A leucine on a helix is the most distinctive residue of this site, with side chains from both the framework and the loops of a nanobody gathered around it. It belongs to the target, a DUF4174 domain-containing protein from Alphaproteobacteria. Every structure and every change in binding described here is a prediction, and none comes from measurement.

Target sequence: MFDQYHWKYRLLIYYYDHSDKNNKDLIKSEKFISKNKDAVDERKIIFLPINNIDSAWVLADIFNKNGFGFYLIGLDGQIKKFSKKISLLDNLFSIIDNMPMRQSEIKNYVPTQ

Starting nanobody: QVQLQESGGGVVGPGGSLRLACAFSGRTSSINAFAWFRQTPGEERDFVAAIFTSNGATSYGDFVEGRFTITRDNAKNTVNLQMNFLKPEDTADYYCAAVLKSPTIFAKFYWGQGTQVTVSS

Backbone model:
């Protein structure tokens, strides 16, 4: 269904309750992504805010098992980190940079300049 | 491994009701949820409703607005969609789906053949 991201992008998913009309963590997450756009793009991260009712994403088994929160999904589609707290974002880039696939990306990038 | 057969589609006037049924057979231990989707020509399938096998929790697409109810009847091996207060924009092919458990974000589905619902004045 959603394999268009498979082996192309990492996903930062914020799975949240649709009924939370004043979701400060959603707003903070969007701001974090915008403020850090270069670092996000370099690591091929797509931010996906997903609520519990308006998309087929809710059917993924991982949301049923872990509930609302932040999911870092690797290139292979597996959860690399889950946290209920937005503080995951404080270490987002360091978590990704320690992944084998990310280290391989860095080693294979050879700037001519 | 899971087979699905929809029934209950038809033609109804605005404000009317229909009850869709999805008969399922086969092993359900690998199934995370049963769901209904709908599709209009030239568009992707839209999520309508789901019922999760682990706890019976339900989820609905935003456009449902409390008008539809998904239920599971374990004795009859059916998943049903009660649709009330139908609108012309609810006209679509309705598909039953079984959603596989997966360790990845990438869901896999078994699909039924579909049943047409037409809401016309």
């Amino acid at each position: 269904m959603f394999d268009q991201y498979h082996w192309k992008y990492r996903l930062l998913i914020y799975y949240y309750d649709h009924s939370d009309k004043n979701n400060k963590d959603l707003i903070k997450s969007e701001k974090f992504i915008s403020k850090n756009k270069d670092a996000v793009d370099e690591r091929k991260i797509i931010f996906l805010p997903i609520n519990n009712i308006d998309s087929a994403w809710v059917l993924a088994d991982i949301f049923n098992k872990n509930g609302f929160g932040f999911y870092l999904i690797g290139l292979d589609g597996q959860i690399k980190k889950f946290s209920k707290k937005i503080s995951l974002l404080d270490n987002l880039f360091s978590i990704i940079d320690n992944m084998p696939m990310r280290q391989s990306e860095i080693k294979n990038y050879v700037p001519t300049q | 491994q899971v087979q699905l057969q929809e029934s209950g589609g038809g033609v109804v006037g605005p404000g009317g009701s229909l009850r869709l049924a999805c008969a399922f057979s086969g092993r359900t231990s690998s199934i995370n949820a049963f769901a209904w989707f709908r599709q209009t020509p030239g568009e992707e399938r839209d999520f309508v409703a789901a019922i999760f096998t682990s706890n019976g929790a339900t989820s609905y697409g935003d456009f449902v607005e409390g008008r539809f109810t998904i239920t599971r009847d374990n004795a009859k091996n059916t998943v049903n969609l009660q649709m009330n207060f139908l609108k012309p924009e609810d006209t679509a092919d309705y598909y039953c789906a079984a959603v596989l458990k997966s360790p990845t974000i990438f869901a896999k589905f078994y699909w039924g053949q579909g049943t047409q619902v037409t809401v016309s004045s």

Numbering runs sequentially along each chain and follows no antibody scheme. The leucine is the target's L59, met at the start by the binder's F37, F47, V99 and F109, while binder N32 hydrogen-bonds to its backbone. Nearby, the binder's CDR3 loop reaches the target's N-terminal residues and a hydrophobic patch that includes W57, I62 and I73. Each round makes one or more replacements in the binder and is compared with the running best.

## Round 1: Position 106

F106→Y, in CDR3, gives a predicted gain. The phenylalanine lies against the target's F2, D3, H6 and G77, and tyrosine keeps these contacts while adding Y5 and L11. The hydroxyl lengthens the side chain without changing the ring, which probably lets it fill the site more completely. This design becomes the running best.

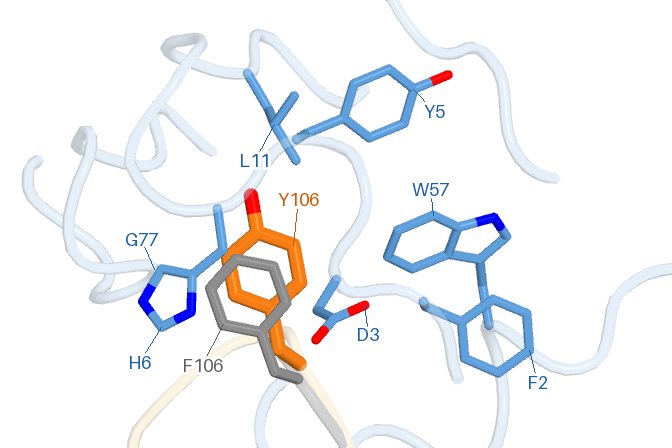
F106→Y among target F2, Y5, H6 and L11, with the old side chain gray, the new one orange and the target's residues blue. The close-ups each come from a single predicted structure, whose polar contacts are dashed; the text goes by what most predictions agree on, which may be fewer bonds.

## Round 2: Position 107

A107→P, in CDR3, leaves predicted binding essentially unchanged. Alanine only grazes the target's M1, whereas proline rests on F2, L59 and A60. Next door, binder Y106 trades target D3 for W57. The added contact brings no net benefit, and alanine stays.

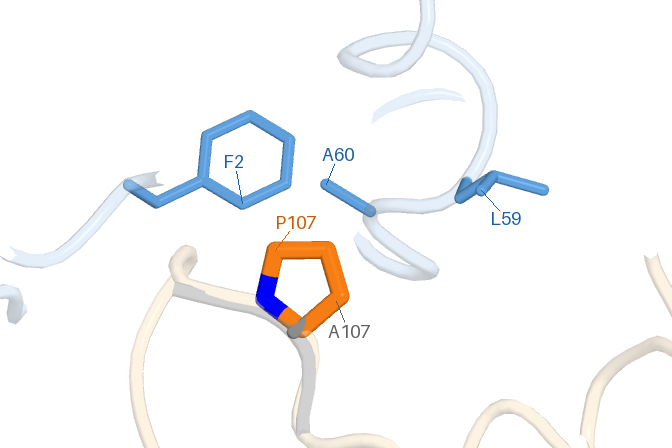
A107→P beside target F2, L59 and A60.

## Round 3: Position 105

I105→V, also in CDR3, is computed to be neutral. Valine, one carbon shorter, no longer reaches the target's I13 and F63, but keeps W57, I62, I73 and the backbone-to-backbone hydrogen bond with G77. Either branched hydrophobic residue seems to cover the core of this patch. The running best retains isoleucine.

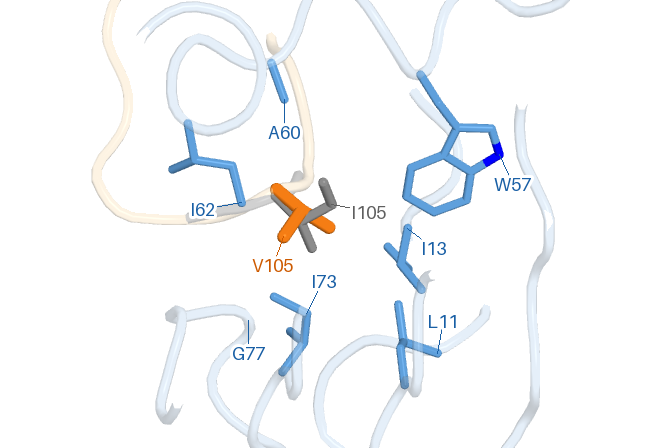
I105→V near target I13, W57, I62 and I73.

## Round 4: Position 106

Y106→T brings a large predicted loss. The variant cannot be placed on the target with confidence, so its contacts are unknown. Threonine has a hydroxyl but is probably far too short to span the space from target F2 to L11 as the tyrosine does. Y106 is kept.

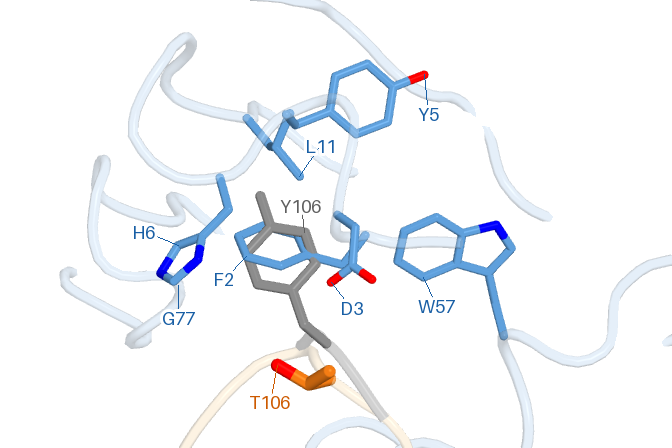
Y106→T with target F2, Y5, H6 and L11.

## Round 5: Position 106

Y106→W is computed to be unfavorable. Tryptophan still meets the target's F2, Y5, H6 and G77 but loses D3 and L11. The site appears to select for shape as well as aromatic character, with the broad indole fitting less well than tyrosine, which remains.

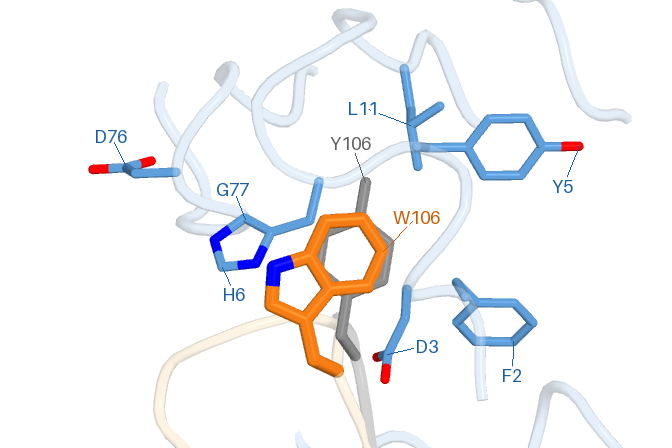
Y106→W with target F2, D3, Y5, H6 and L11.

## Round 6: Position 109

With F109→Y, in CDR3, there is no clear predicted change. The ring stays on the target's M1 and L59 and lets go of F2. Here the hydroxyl finds no hydrogen-bond partner on the target, and the replacement is not adopted.

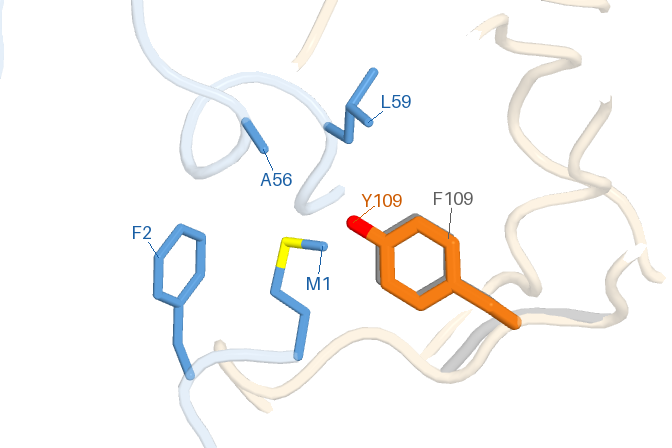
F109→Y beside target M1, F2 and L59.

## Round 7: Positions 32, 52 and 106

Together, N32→R, F52→H and Y106→V produce a large predicted loss. No reliable binding geometry emerges. The replacements disturb a hydrogen bond from CDR1 to the backbone of target L59, a CDR2 ring lying on that leucine, and the tyrosine site. Round 4 suggests that losing the tyrosine could suffice, but the effects cannot be separated, and all three are dropped.

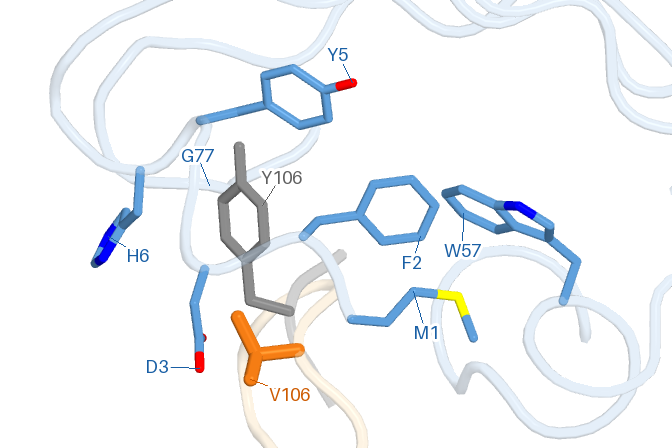
Y106→V with target F2, Y5, H6 and W57.

## Round 8: Positions 35, 107 and 109

The combination of A35→I, A107→L and F109→K is computed to be unfavorable. The new isoleucine and leucine both reach target L59, but lysine gives up the ring's contacts with M1 and F2 and hardly meets the leucine. The binder's framework residues F37 and F47 also lose hold of L59. Crowding and a charge on a nonpolar surface are both plausible causes. The running best is unchanged.

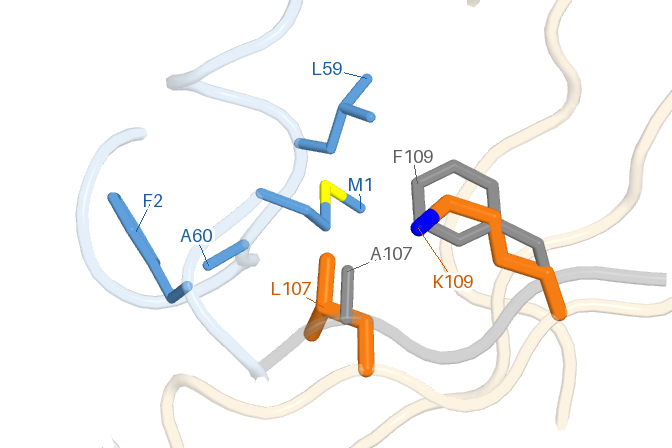
F109→K and A107→L near target M1, F2, L59 and A60.

## Round 9: Position 32

A predicted loss follows N32→M, in CDR1. Asparagine hydrogen-bonds to the backbone of target L59 and lies against D61. Methionine touches both residues but cannot supply that bond, and nonpolar contact is apparently a poor substitute. N32 stays.

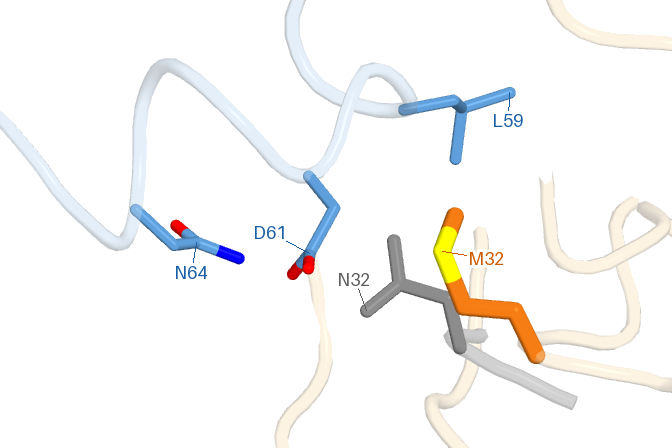
N32→M beside target L59, D61 and N64.

## Round 10: Positions 103 to 105

P103→S, T104→S and I105→V, adjacent in CDR3, together yield a predicted gain. Where proline only brushes the target, S103 forms a hydrogen bond with target Q78. S104 sits more loosely than threonine did against target G77, and V105 holds the hydrophobic patch except for I13. Since valine alone was neutral, the benefit may come from the serines or from the loop adjusting as a whole. All three enter the running best.

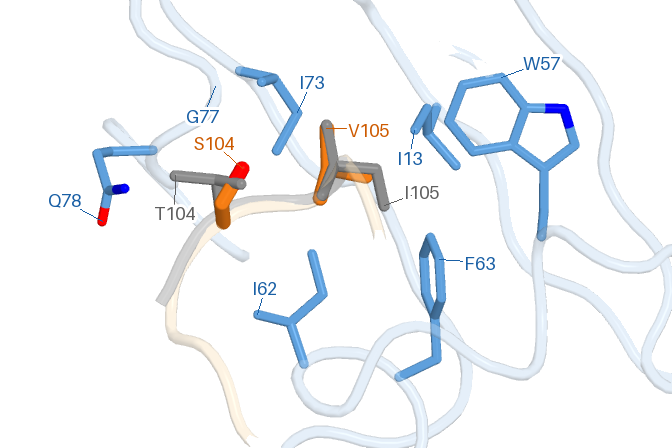
I105→V and T104→S near target W57, I62, G77 and Q78.

## Round 11: Position 100

L100→P, in CDR3, is computed to be unfavorable. Neither residue makes lasting contact with the target, so the effect is presumably indirect. Proline restricts the backbone and may reshape the loop, which would fit binder V105 slipping away from target F63. Leucine is retained.

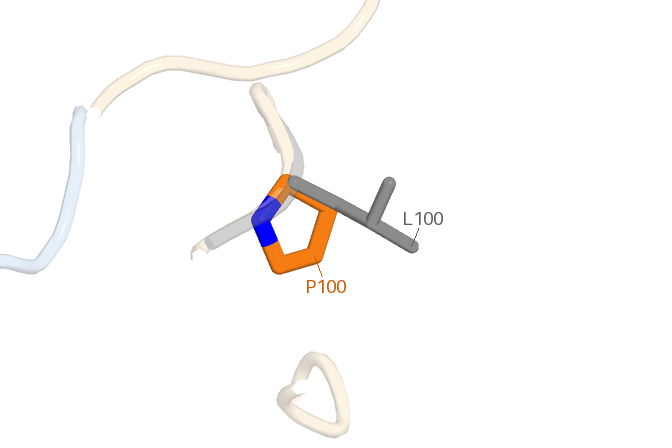
L100→P, with no target residue close enough to be drawn.

## Round 12: Positions 57, 59 and 109

For A57→R, S59→I and F109→Y, the result is a predicted gain. In CDR2, arginine reaches the backbone of target N52 and forms a hydrogen bond where alanine had no stable contact. Isoleucine lies against target I53 and V58, which serine only skimmed. Y109 touches the target more lightly than phenylalanine did, and was neutral alone, so the CDR2 pair is the likelier source. All three are carried forward.

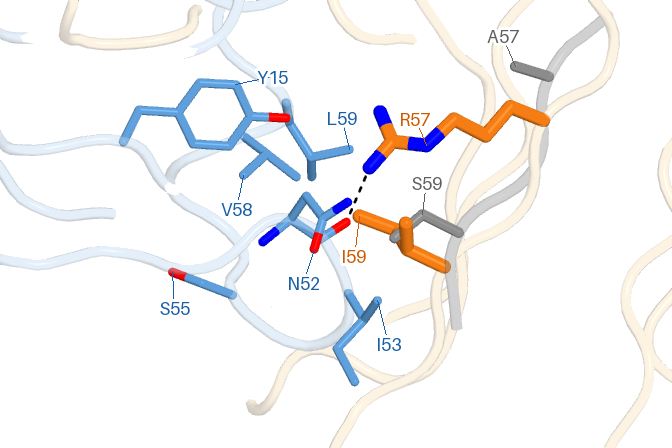
S59→I and A57→R beside target N52, I53 and V58.

## Round 13: Positions 32, 103 and 106

N32→Y, S103→P and Y106→F are jointly computed to be strongly unfavorable. The complex no longer has a dependable arrangement. The replacements remove side chains that hydrogen-bond to target Q78 and to the backbones of L59 and H6, the last a bond that Y106 has by now acquired. The starting design accommodated P103 and F106, so suspicion falls on the bulky Y32, though it is not tested alone. None is kept.

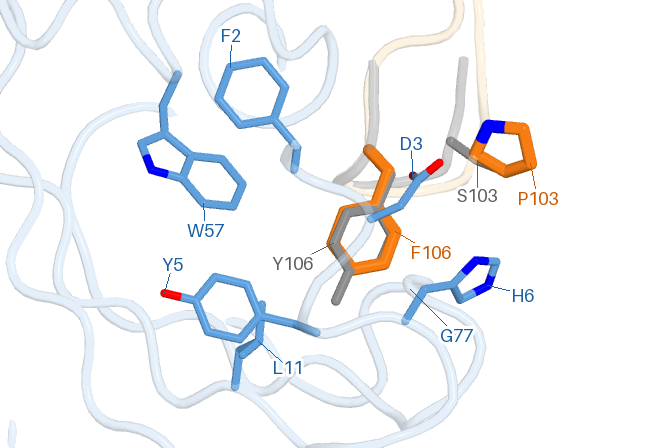
Y106→F and S103→P, shown with target F2, Y5, H6 and W57.

## Round 14: Position 102

S102→F, in CDR3, causes a large predicted loss. Serine makes only slight contact with the target's D61 and I62, yet with phenylalanine no trustworthy complex is found. The old contacts do not explain this, although a large ring might obstruct the loop's approach or change its shape. Serine remains.

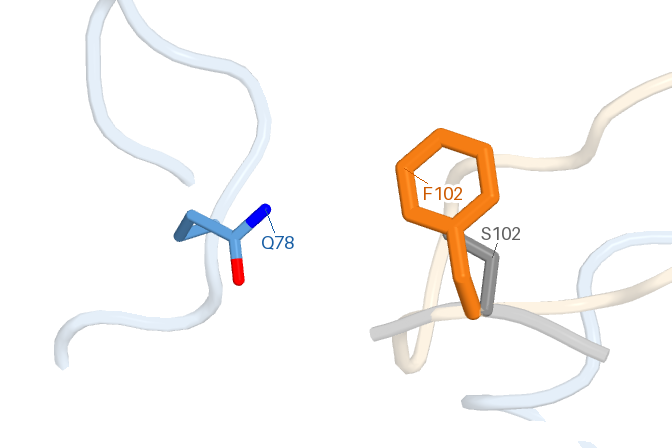
S102→F near target Q78, with the variant laid onto the earlier design's pose.

## Round 15: Position 32

N32→K is computed to be strongly unfavorable. Lysine might seem a natural partner for target D61, but it only grazes that residue and V58, and the hydrogen bond to the L59 backbone disappears. The whole binder shifts, with its F37 leaving target L59 and its F47 moving onto W57. As with methionine, a longer side chain appears unable to do the work of the short amide, and N32 is retained.

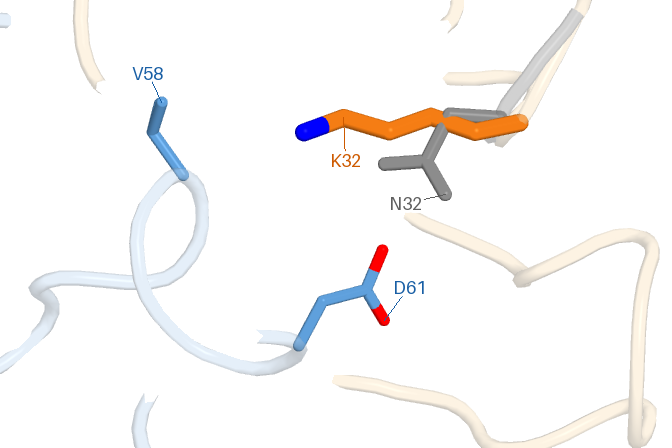
N32→K near target V58 and D61, with the old binder laid onto the new pose.

## Round 16: Positions 103, 105 and 106

A large predicted loss accompanies S103→L, V105→E and Y106→I. The variant's position on the target is too uncertain to read. Glutamate would bring a charge into the patch formed by target W57, I62, F63 and I73, isoleucine removes the ring at 106, and leucine cannot hydrogen-bond to target Q78. Their separate costs are unknown, and the set is discarded.

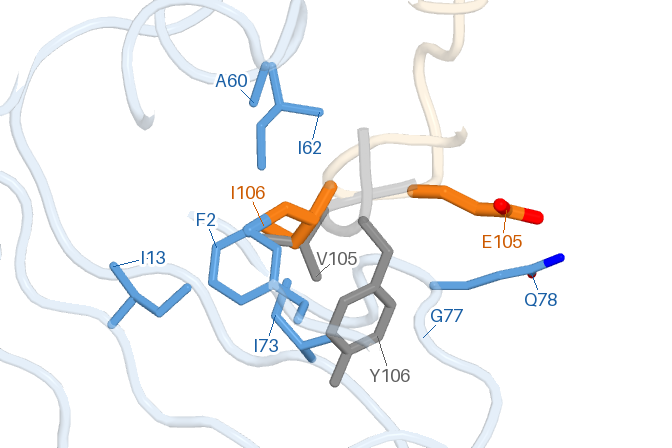
Y106→I and V105→E with target F2, I62, I73 and G77.

## Round 17: Position 103

S103→G is computed to be favorable. The serine's hydrogen bond to target Q78 goes, and the glycine backbone bonds to target D61 instead. Elsewhere, binder N32 takes over from binder S54 in hydrogen-bonding to target N64, and binder A50 settles against target L59. Glycine probably allows a turn that serine and proline adopt less easily, making the Q78 bond dispensable. G103 joins the running best.

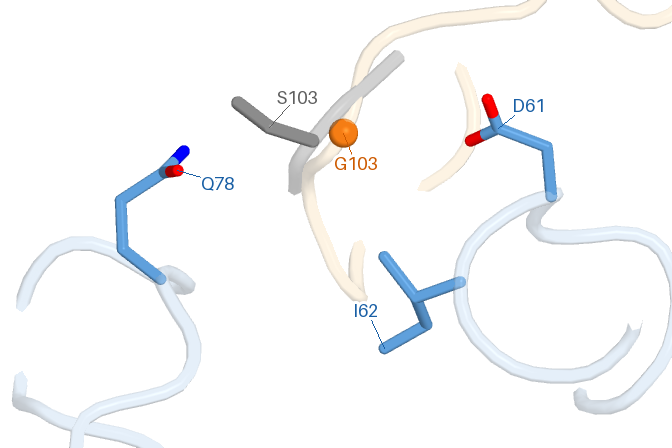
S103→G beside target D61, I62 and Q78.

## Round 18: Position 59

Reverting CDR2 with I59→S gives a predicted loss. Serine hydrogen-bonds to the backbone of target I53, but gives up isoleucine's packing on that residue. The bonds from binder R57 to target N52 and from the backbone of binder Y60 to target I53 vanish too. Isoleucine thus seems to steady its neighbors, which supports a share for it in the gain of round 12. It is kept.

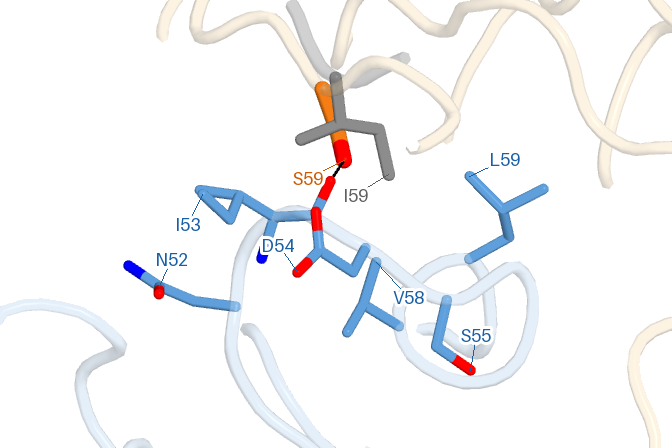
I59→S beside target N52, I53 and V58.

## Round 19: Position 52

F52→L, in CDR2, is computed to be unfavorable. Phenylalanine covers the target's V58, L59 and N64, whereas leucine makes only glancing contact with the last two. Hydrophobicity alone is evidently insufficient without the ring's reach and flat face, and F52 stays.

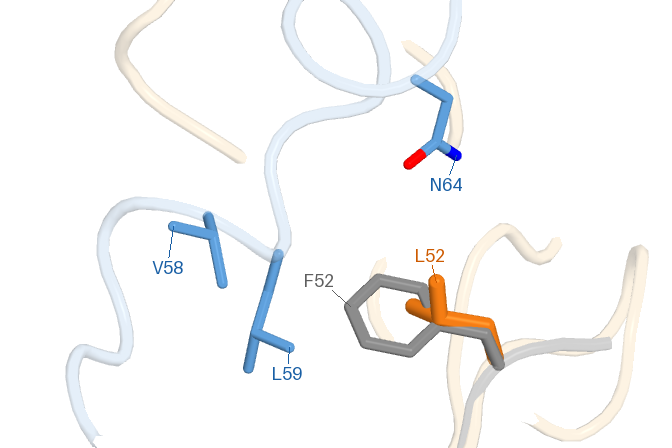
F52→L beside target V58, L59 and N64.

## What the target favors

The best design overall is that of round 17, with a confidently modelled interface and a large predicted gain over the start. It carries A57→R, S59→I, P103→G, T104→S, I105→V, F106→Y and F109→Y.

Final nanobody: QVQLQESGGGVVGPGGSLRLACAFSGRTSSINAFAWFRQTPGEERDFVAAIFTSNGRTIYGDFVEGRFTITRDNAKNTVNLQMNFLKPEDTADYYCAAVLKSGSVYAKYYWGQGTQVTVSS

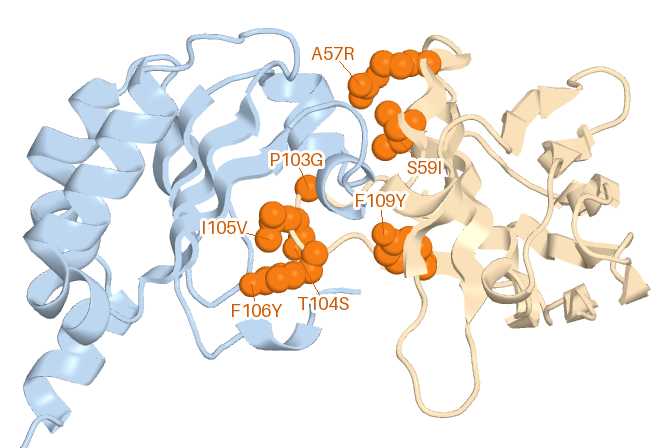
The whole final complex, with the target pale blue, the binder pale orange and the side chains that differ from the start as orange spheres.

The predictions favor a nonpolar enclosure for target L59, built from binder F37, F47, A50, F52 and V99, with a ring at 52 and an asparagine at 32 bonding to the leucine's backbone. In CDR3, they favor tyrosine at 106, set among target F2, Y5, H6, L11 and W57. Beside it, valine or isoleucine at 105 covers the hydrophobic patch and pairs with the backbone of target G77. Small residues suit 102 and 103, where the backbones of serine and glycine bond to target D61. In CDR2, isoleucine at 59 is preferred against target I53, accompanied by an arginine at 57 whose own contribution is untested.

Alanine or proline serves at binder position 107, and either phenylalanine or tyrosine at 109. The predictions argue against long side chains at 32, proline at 100, a bulky ring at 102, and either a short side chain or tryptophan at 106. They also favor judging a hydrogen bond by its surroundings, since at both 59 and 103 the preferred residue displaces a serine that makes one.